# Fitting a minibinder to a staphylococcal HTH domain

A surface that mixes tyrosines with charged side chains asks two things of a binder. The rings offer flat faces to pack against, while the charges and hydroxyls need partners to replace the water that binding strips away. That was the problem posed by this target, an HTH domain-containing protein from Staphylococcaceae, and the starting point was a 93-residue minibinder.

Target sequence: MDRAFRILTIYNRLLQNKSVNKQQLTLELNTSPRTIQRDIDDIRNFLYESKSWISTPKEITYDYKSESYKLEQDKSENMYFMYDILTGLYLRTPKLSRYFYQYLKLLILKHHSDNQDRLLKYLKCFETNINQE

Starting binder: SRRRRFRFLQQFFFMGRAFVIVRDRNGRNVVFVQPFDPNEPLIENPEVEEPEGLILRERIRVGGVTYRLYMPPGMRLSRRQRRVLRQVARRLQ

This is the structural model for those sequences.
Amino acid sequence: MDRAFRILTIYNRLLQNKSVNKQQLTLELNTSPRTIQRDIDDIRNFLYESKSWISTPKEITYDYKSESYKLEQDKSENMYFMYDILTGLYLRTPKLSRYFYQYLKLLILKHHSDNQDRLLKYLKCFETNINQE
Amino acid sequence: SRRRRFRFLQQFFFMGRAFVIVRDRNGRNVVFVQPFDPNEPLIENPEVEEPEGLILRERIRVGGVTYRLYMPPGMRLSRRQRRVLRQVARRLQ
Repeated sequence: MDRAFRILTIYNRLLQNKSVNKQQLTLELNTSPRTIQRDIDDIRNFLYESKSWISTPKEITYDYKSESYKLEQDKSENMYFMYDILTGLYLRTPKLSRYFYQYLKLLILKHHSDNQDRLLKYLKCFETNINQE
Repeated sequence: SRRRRFRFLQQFFFMGRAFVIVRDRNGRNVVFVQPFDPNEPLIENPEVEEPEGLILRERIRVGGVTYRLYMPPGMRLSRRQRRVLRQVARRLQ
């Protein structure tokens, strides 16, 4: 497996599952634990360098009990992430088209199920600015 | 004998703070700033009671309109938080 695909595979699994076992990675990717550690360190560097254009910083920790890498967010940043995005969109869109409002509702329903009700209510606070087109 | 009541204008959240823009009985604009609490329900009442423990920390002008900022002692707003507050206030005008 090409190095670029290996790193993207590890990162994508961390994004999807929040946790990935080190031994499982070595077996599935047919590589050594040292190579996996190096790949994790490269992902850590990417996460650090990307802070300037991502509003939700993340970090990779290692849990010795489960022998797994975990992708964690600062809890305060995670709690604010979607709210900050919605506030920013409200400010950059003086009149929300009906289409864009419906698109945001669908995104919330599809991707934020554990905060869904509160995020939908927050989005509704801006409804008075919806363009009726 | 009760706390002052205000007419609710807008609530928004940014960078860990909750902002509530209101108007007092004399038509003056006030902003209550508190730490963001994700478990606190959104404001649905057209009237808002003054929160406990806030003090007048500063006044800002947006488009010729003065807003009185009340926040907990020791709280400071960042430059980005101030910019977003000014932008929200301008949209209400």

Every structure and binding outcome here came from a model, and none was measured. A script chose the substitutions, and each variant was compared with the working design, meaning the best one up to that point.

At the outset, the binder's first strand lay against the target's Y83, D84, T87 and Y122. A binder loop ran past the target's M79, Y80 and R118, and the binder's helix rested on the target's Y90 and L91.

## The strands and the helix

With V22->A, the binder was predicted to bind about as well as before. Neither side chain at this second-strand position kept steady contact with the target. The pose shifted, adding a salt bridge from the binder's E44 to the target's K121 and costing the binder's R91 a hydrogen bond, but the starting sequence remained the working design.

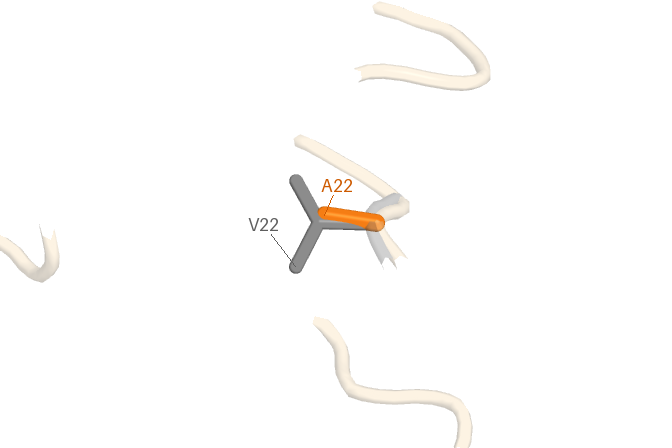
V22->A, with the old binder laid onto the new pose and no target residue near enough to draw; close-ups show old side chains in gray, new ones in orange and target residues in blue. Only one of the repeated predictions is pictured each time, with dashes for its possible hydrogen bonds; only those that persist from model to model count as bonds in the text.

Predicted binding after R91->K was on par with the working design. From the binder's helix, arginine had hydrogen-bonded to the target backbone at Y90, T93 and P94. Lysine kept only the backbone bond and packing at Y90, while the binder's Q10 and V88 picked up contacts with that tyrosine, perhaps compensating. The substitution was set aside.

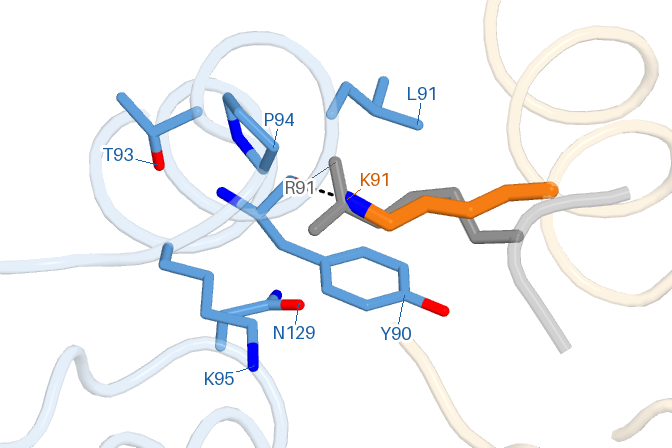
R91->K beside the target's Y90, T93, P94 and N129.

V84->T moved modelled binding neither up nor down, and was not kept. The binder's valine had packed against the target's L91, whereas the similarly sized but more polar threonine only grazed L91 and T87. That small hydrophobic contact apparently mattered little by itself.

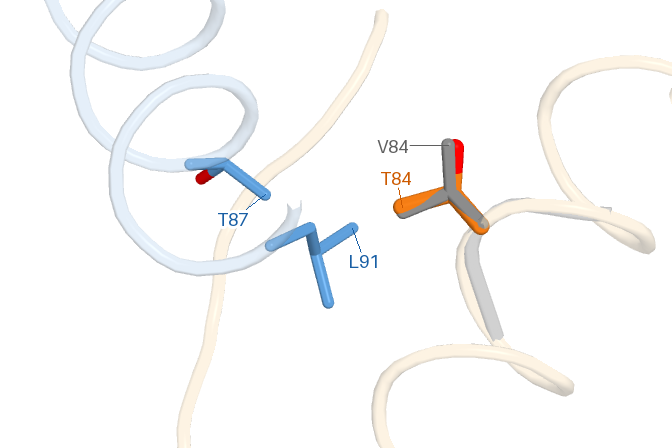
V84->T near the target's T87 and L91, with the old binder laid onto the new pose.

The prediction for F14->R + V88->F was a large loss. The binder's F14 had packed against the target's D84, and its V88 against the target's L91. The model could not place the variant with confidence, so there were no new contacts to interpret. A charge in the strand or extra bulk on the helix could have been responsible, and both were dropped.

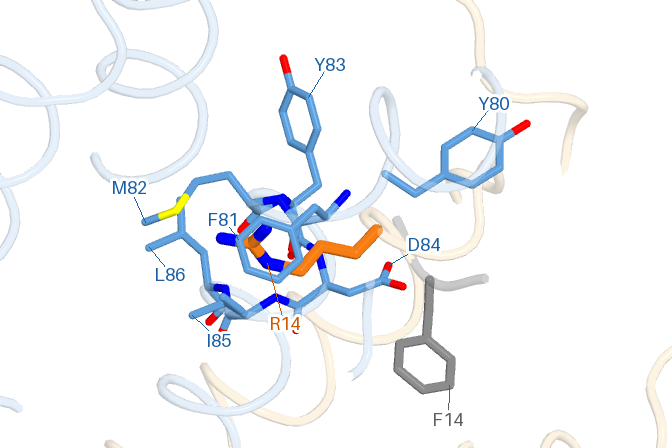
F14->R near the target's Y80, Y83 and D84, with the variant laid onto the earlier design's pose.

Q11->E + Q87->E neither raised nor lowered the expected affinity. Binder position 11 still just brushed the target's Y122, and position 87 still packed on the target's L91. Glutamate has nearly the shape of glutamine, which may explain the preserved contacts. The working design stayed as it was.

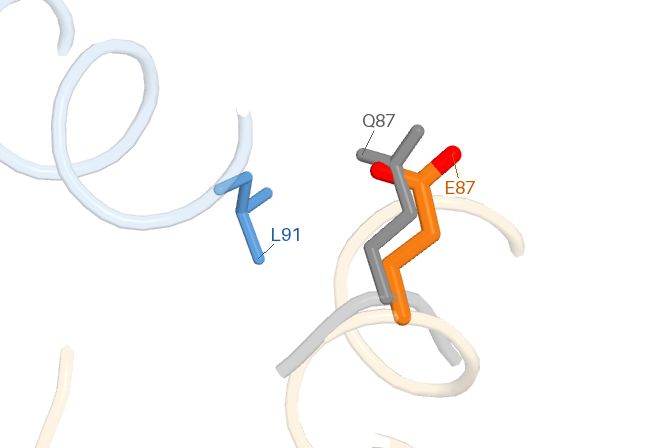
Q87->E against the target's L91.

## The loops and their neighbours

E52->V was judged likely to bind much like the working design. This binder loop position made no steady target contact as either glutamate or valine, so removing the charge broke no evident pairing. It was not carried forward.

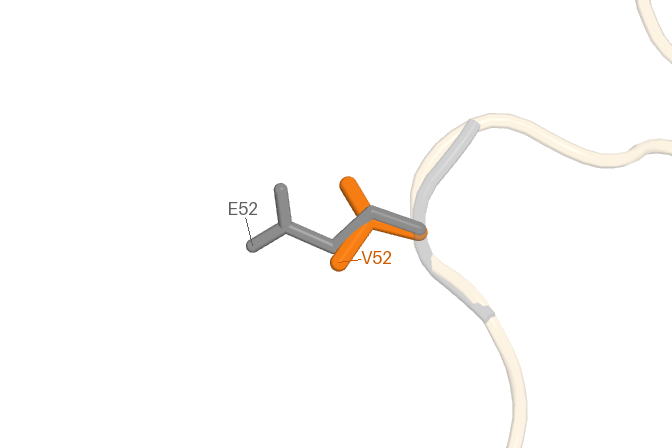
E52->V, with the old binder laid onto the new pose and no target residue in range.

Given F36->M + R91->K, the binder was predicted to bind better, and this became the working design. Methionine packed on the target's Y80 and Y83, as phenylalanine had, while lysine packed on the target's Y90 and hydrogen-bonded to N129. The pose shifted, bringing the binder's L42 against the target's R118 and pairing the binder's E44 with the target's K121.

Since R91->K alone had been neutral, the gain pointed to F36->M or to the combination. A flexible methionine may have let the loop settle more comfortably against the two rings.

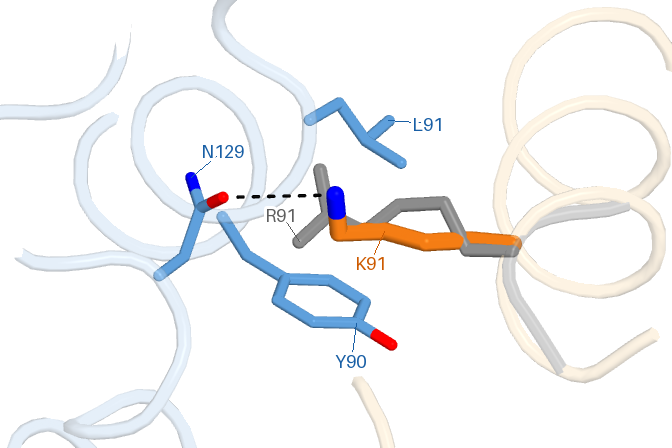
R91->K among the target's Y90, L91 and N129, with the old binder laid onto the new pose.

After F13->M + E52->Q, computed binding was about level, and neither was kept. In the binder's first strand, methionine reproduced phenylalanine's packing on the target's Y83 and Y122 and its backbone hydrogen bonds to T87 and Y122. An aromatic ring therefore seemed optional there. Binder position 52 still had no steady partner.

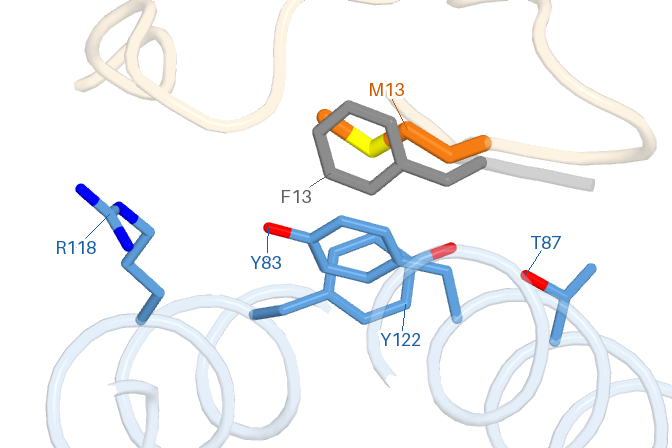
F13->M among the target's Y83, T87, R118 and Y122.

P35->H moved modelled binding sharply upward and entered the working design. Proline, in the binder's third strand, had made no steady target contact. Histidine packed against the target's R44, N45 and Y48 and hydrogen-bonded to the backbone of N45. The binder's R17 also reached the target's Y48, and its D37 met the target's T61 and Y62.

A ring that can both pack and hydrogen-bond plausibly suited this mixed polar and aromatic patch, and may have helped seat its neighbours.

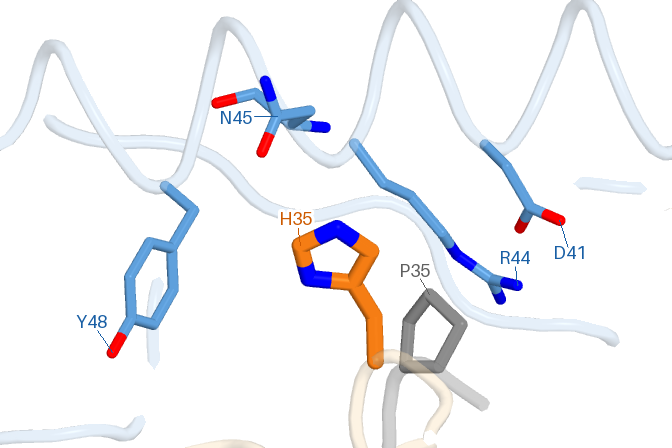
P35->H beside the target's D41, R44, N45 and Y48.

The model called L54->N + K91->Y a large loss, and the pair was discarded. The binder's L54 had only grazed the target's R38, and asparagine made no steady contact. Tyrosine kept the packing on the target's Y90 and added packing and a hydrogen bond at P94. Elsewhere, though, the binder's D37, E40 and P72 each lost a contact. The loops may have been disturbed, but the effect could not be assigned to either substitution.

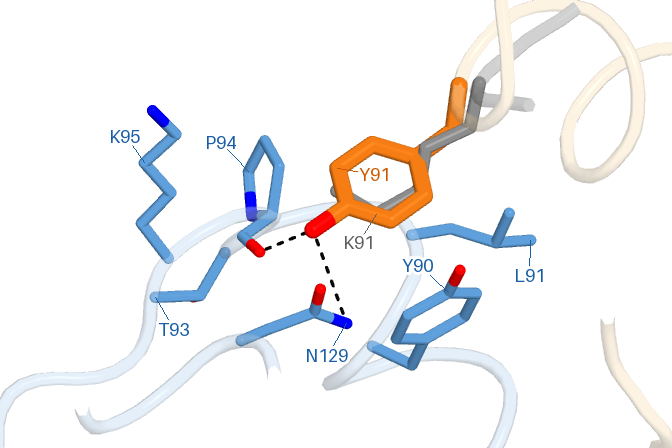
K91->Y near the target's Y90, T93 and P94.

E40->K raised the predicted affinity and was carried forward. Both residues at this binder loop position made the same backbone hydrogen bond to the target's R118, and the contact gained was between the binder's P38 and the target's K75. The lysine side chain had no steady partner, so the contacts did not fully explain the improvement. An effect on the loop's shape or local charge was possible.

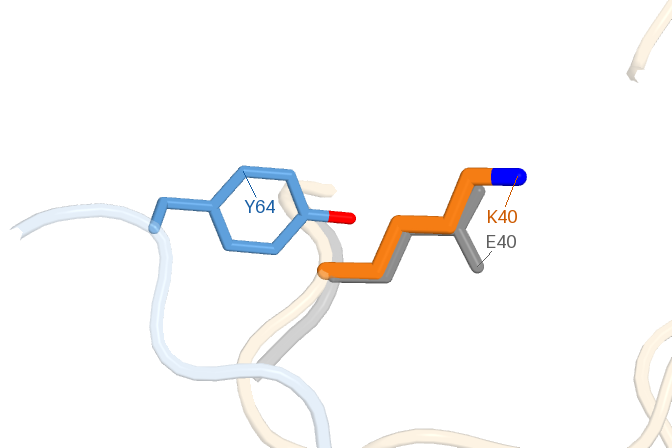
E40->K near the target's Y64.

M15->F + D37->G was expected to bind far more weakly, and was dropped. Phenylalanine kept methionine's backbone hydrogen bonds to the target's Y48 and D84 and added packing on Y48, although the binder's H35 lost its hold on that ring. Glycine gave up aspartate's salt bridge to the target's R44 and its contacts with T61, Y62 and R118, leaving a backbone bond to Y80. Both loss of that anchor and crowding at Y48 were plausible causes.

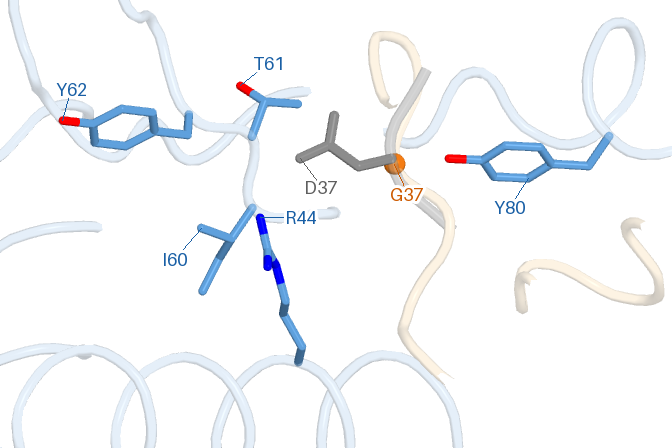
D37->G near the target's R44, T61, Y62 and Y80.

With N39->D, the binder was predicted to bind far worse, so asparagine stayed. It had packed on the target's Y62 and Y64 and hydrogen-bonded to the backbone of Y62. Aspartate lost these contacts and sat close to the target's E72. Despite its similar shape, it lacks the amide's hydrogen-bond donor and carries a negative charge, and both differences probably counted against it.

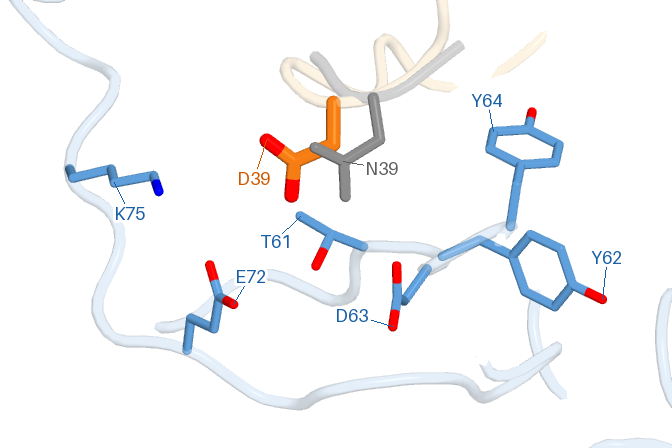
N39->D among the target's Y62, D63, Y64 and E72.

Modelled binding after Q10->L + K40->E fell far below the working design, and neither was retained. Leucine traded the binder's hydrogen bond to the target's Y90 for packing on Y90 and F126. In a shifted pose, glutamate formed salt bridges with the target's K22 and R44 but also approached the like-charged D41. The binder's F13, M15 and M36 each lost a contact.

Undoing the earlier gain at position 40 probably contributed, though leucine's share was unknown. New salt bridges were no guarantee of a better prediction.

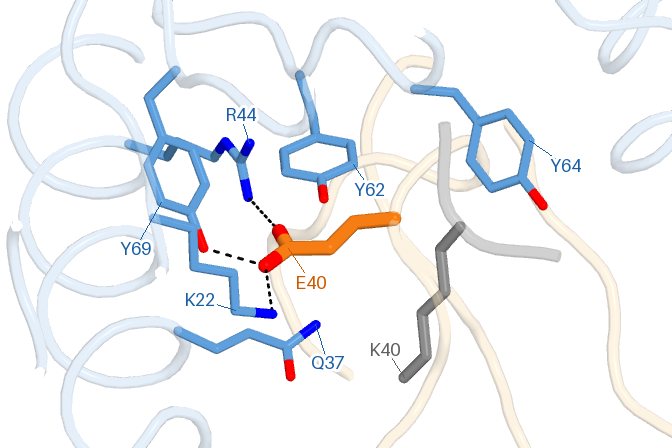
K40->E among the target's K22, Q37, R44, Y62 and Y69.

E44->M + E52->R moved computed binding downward and was rejected. By now both binder glutamates formed salt bridges, E44 with the target's K121 and E52 with the target's K22. Methionine made no steady contact, and arginine only brushed the target's Q37. Losing the charge pairs was a reasonable explanation, although their separate contributions were unresolved.

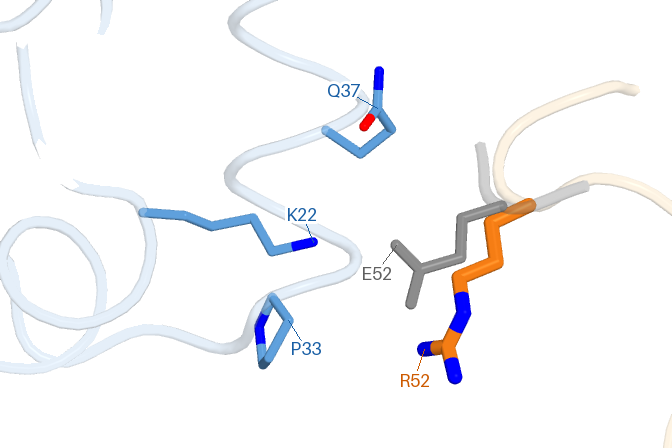
E52->R near the target's K22, P33 and Q37.

The prediction for P72->M was a loss, so proline remained. Both side chains packed against the target's D41, and the contacts offered no explanation. Proline's rigidity may have helped hold this binder loop in shape.

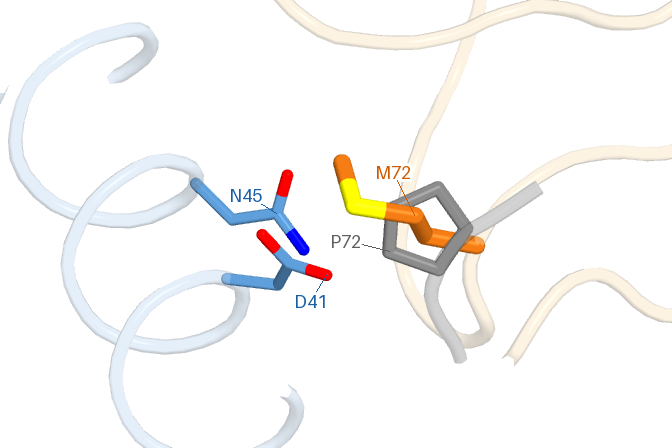
P72->M beside the target's D41 and N45.

P38->H left the expected affinity about where it was, and was not adopted. The binder's proline had packed against the target's T61, K75, M79 and Y80. Histidine retained K75 and M79 and added a hydrogen bond to the target's E72, apparently an even exchange of packing for a polar contact.

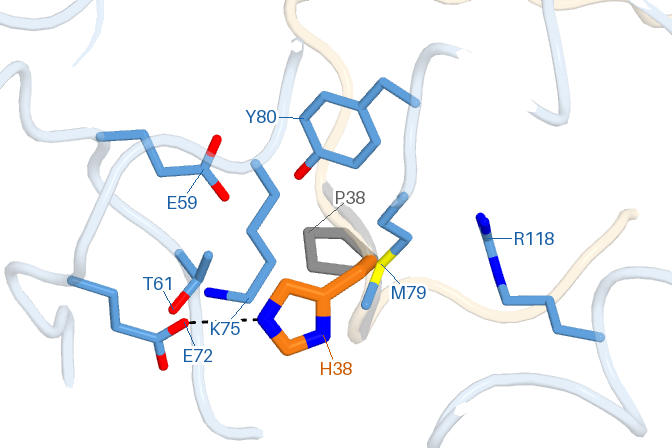
P38->H among the target's T61, E72, K75, M79 and Y80.

H35->P was predicted to bind far worse, and histidine stayed. The restored proline packed only on the target's R44, giving up N45 and Y48, and the binder's Q81 lost its hydrogen bond to the target's Y48. The reversal supported the earlier inference that histidine helped secure this patch.

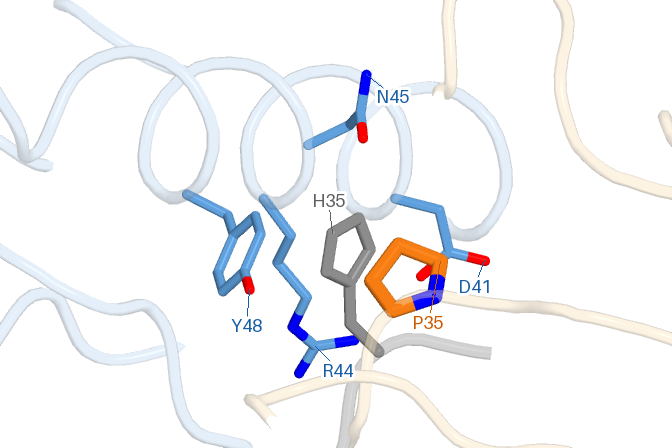
H35->P beside the target's D41, R44, N45 and Y48.

## What this target wants from a binder

The best design carried P35->H + F36->M + E40->K + R91->K. It was predicted to bind far better than the starting binder, with a confidently modelled interface.

Final binder: SRRRRFRFLQQFFFMGRAFVIVRDRNGRNVVFVQHMDPNKPLIENPEVEEPEGLILRERIRVGGVTYRLYMPPGMRLSRRQRRVLRQVARKLQ

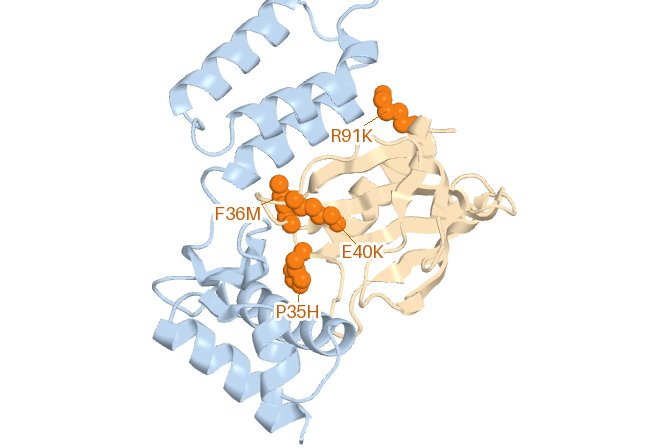
The final complex, with the target in pale blue, the binder in pale orange and side chains that differ from the start as orange spheres.

The predictions favored a well-fitted stretch from binder positions 35 to 40. The clearest preferences were histidine at 35, against the target's R44, N45 and Y48, and a neutral asparagine at 39, beside the target's Y62, Y64 and E72. Lysine was preferred to glutamate at 40. Support for methionine at 36, on the target's Y80 and Y83, and aspartate at 37, paired with the target's R44, came only from double substitutions. Position 38 accepted proline or histidine.

The binder's first strand and adjoining M15 supplied backbone hydrogen bonds and packing, with phenylalanine or methionine serving at 13. Its helix covered the target's Y90 and L91 and tolerated conservative changes at 84, 87 and 91. In the loops, the predictions favored keeping proline at 72 and, less certainly, the glutamates at 44 and 52 facing target lysines.

The main things to avoid in the binder, by these predictions, were proline at 35 and a negative charge at 39 or 40. Larger aromatics at 15, 88 and 91 also deserved caution, as did F14->R, Q10->L and L54->N, though each appeared only alongside another substitution.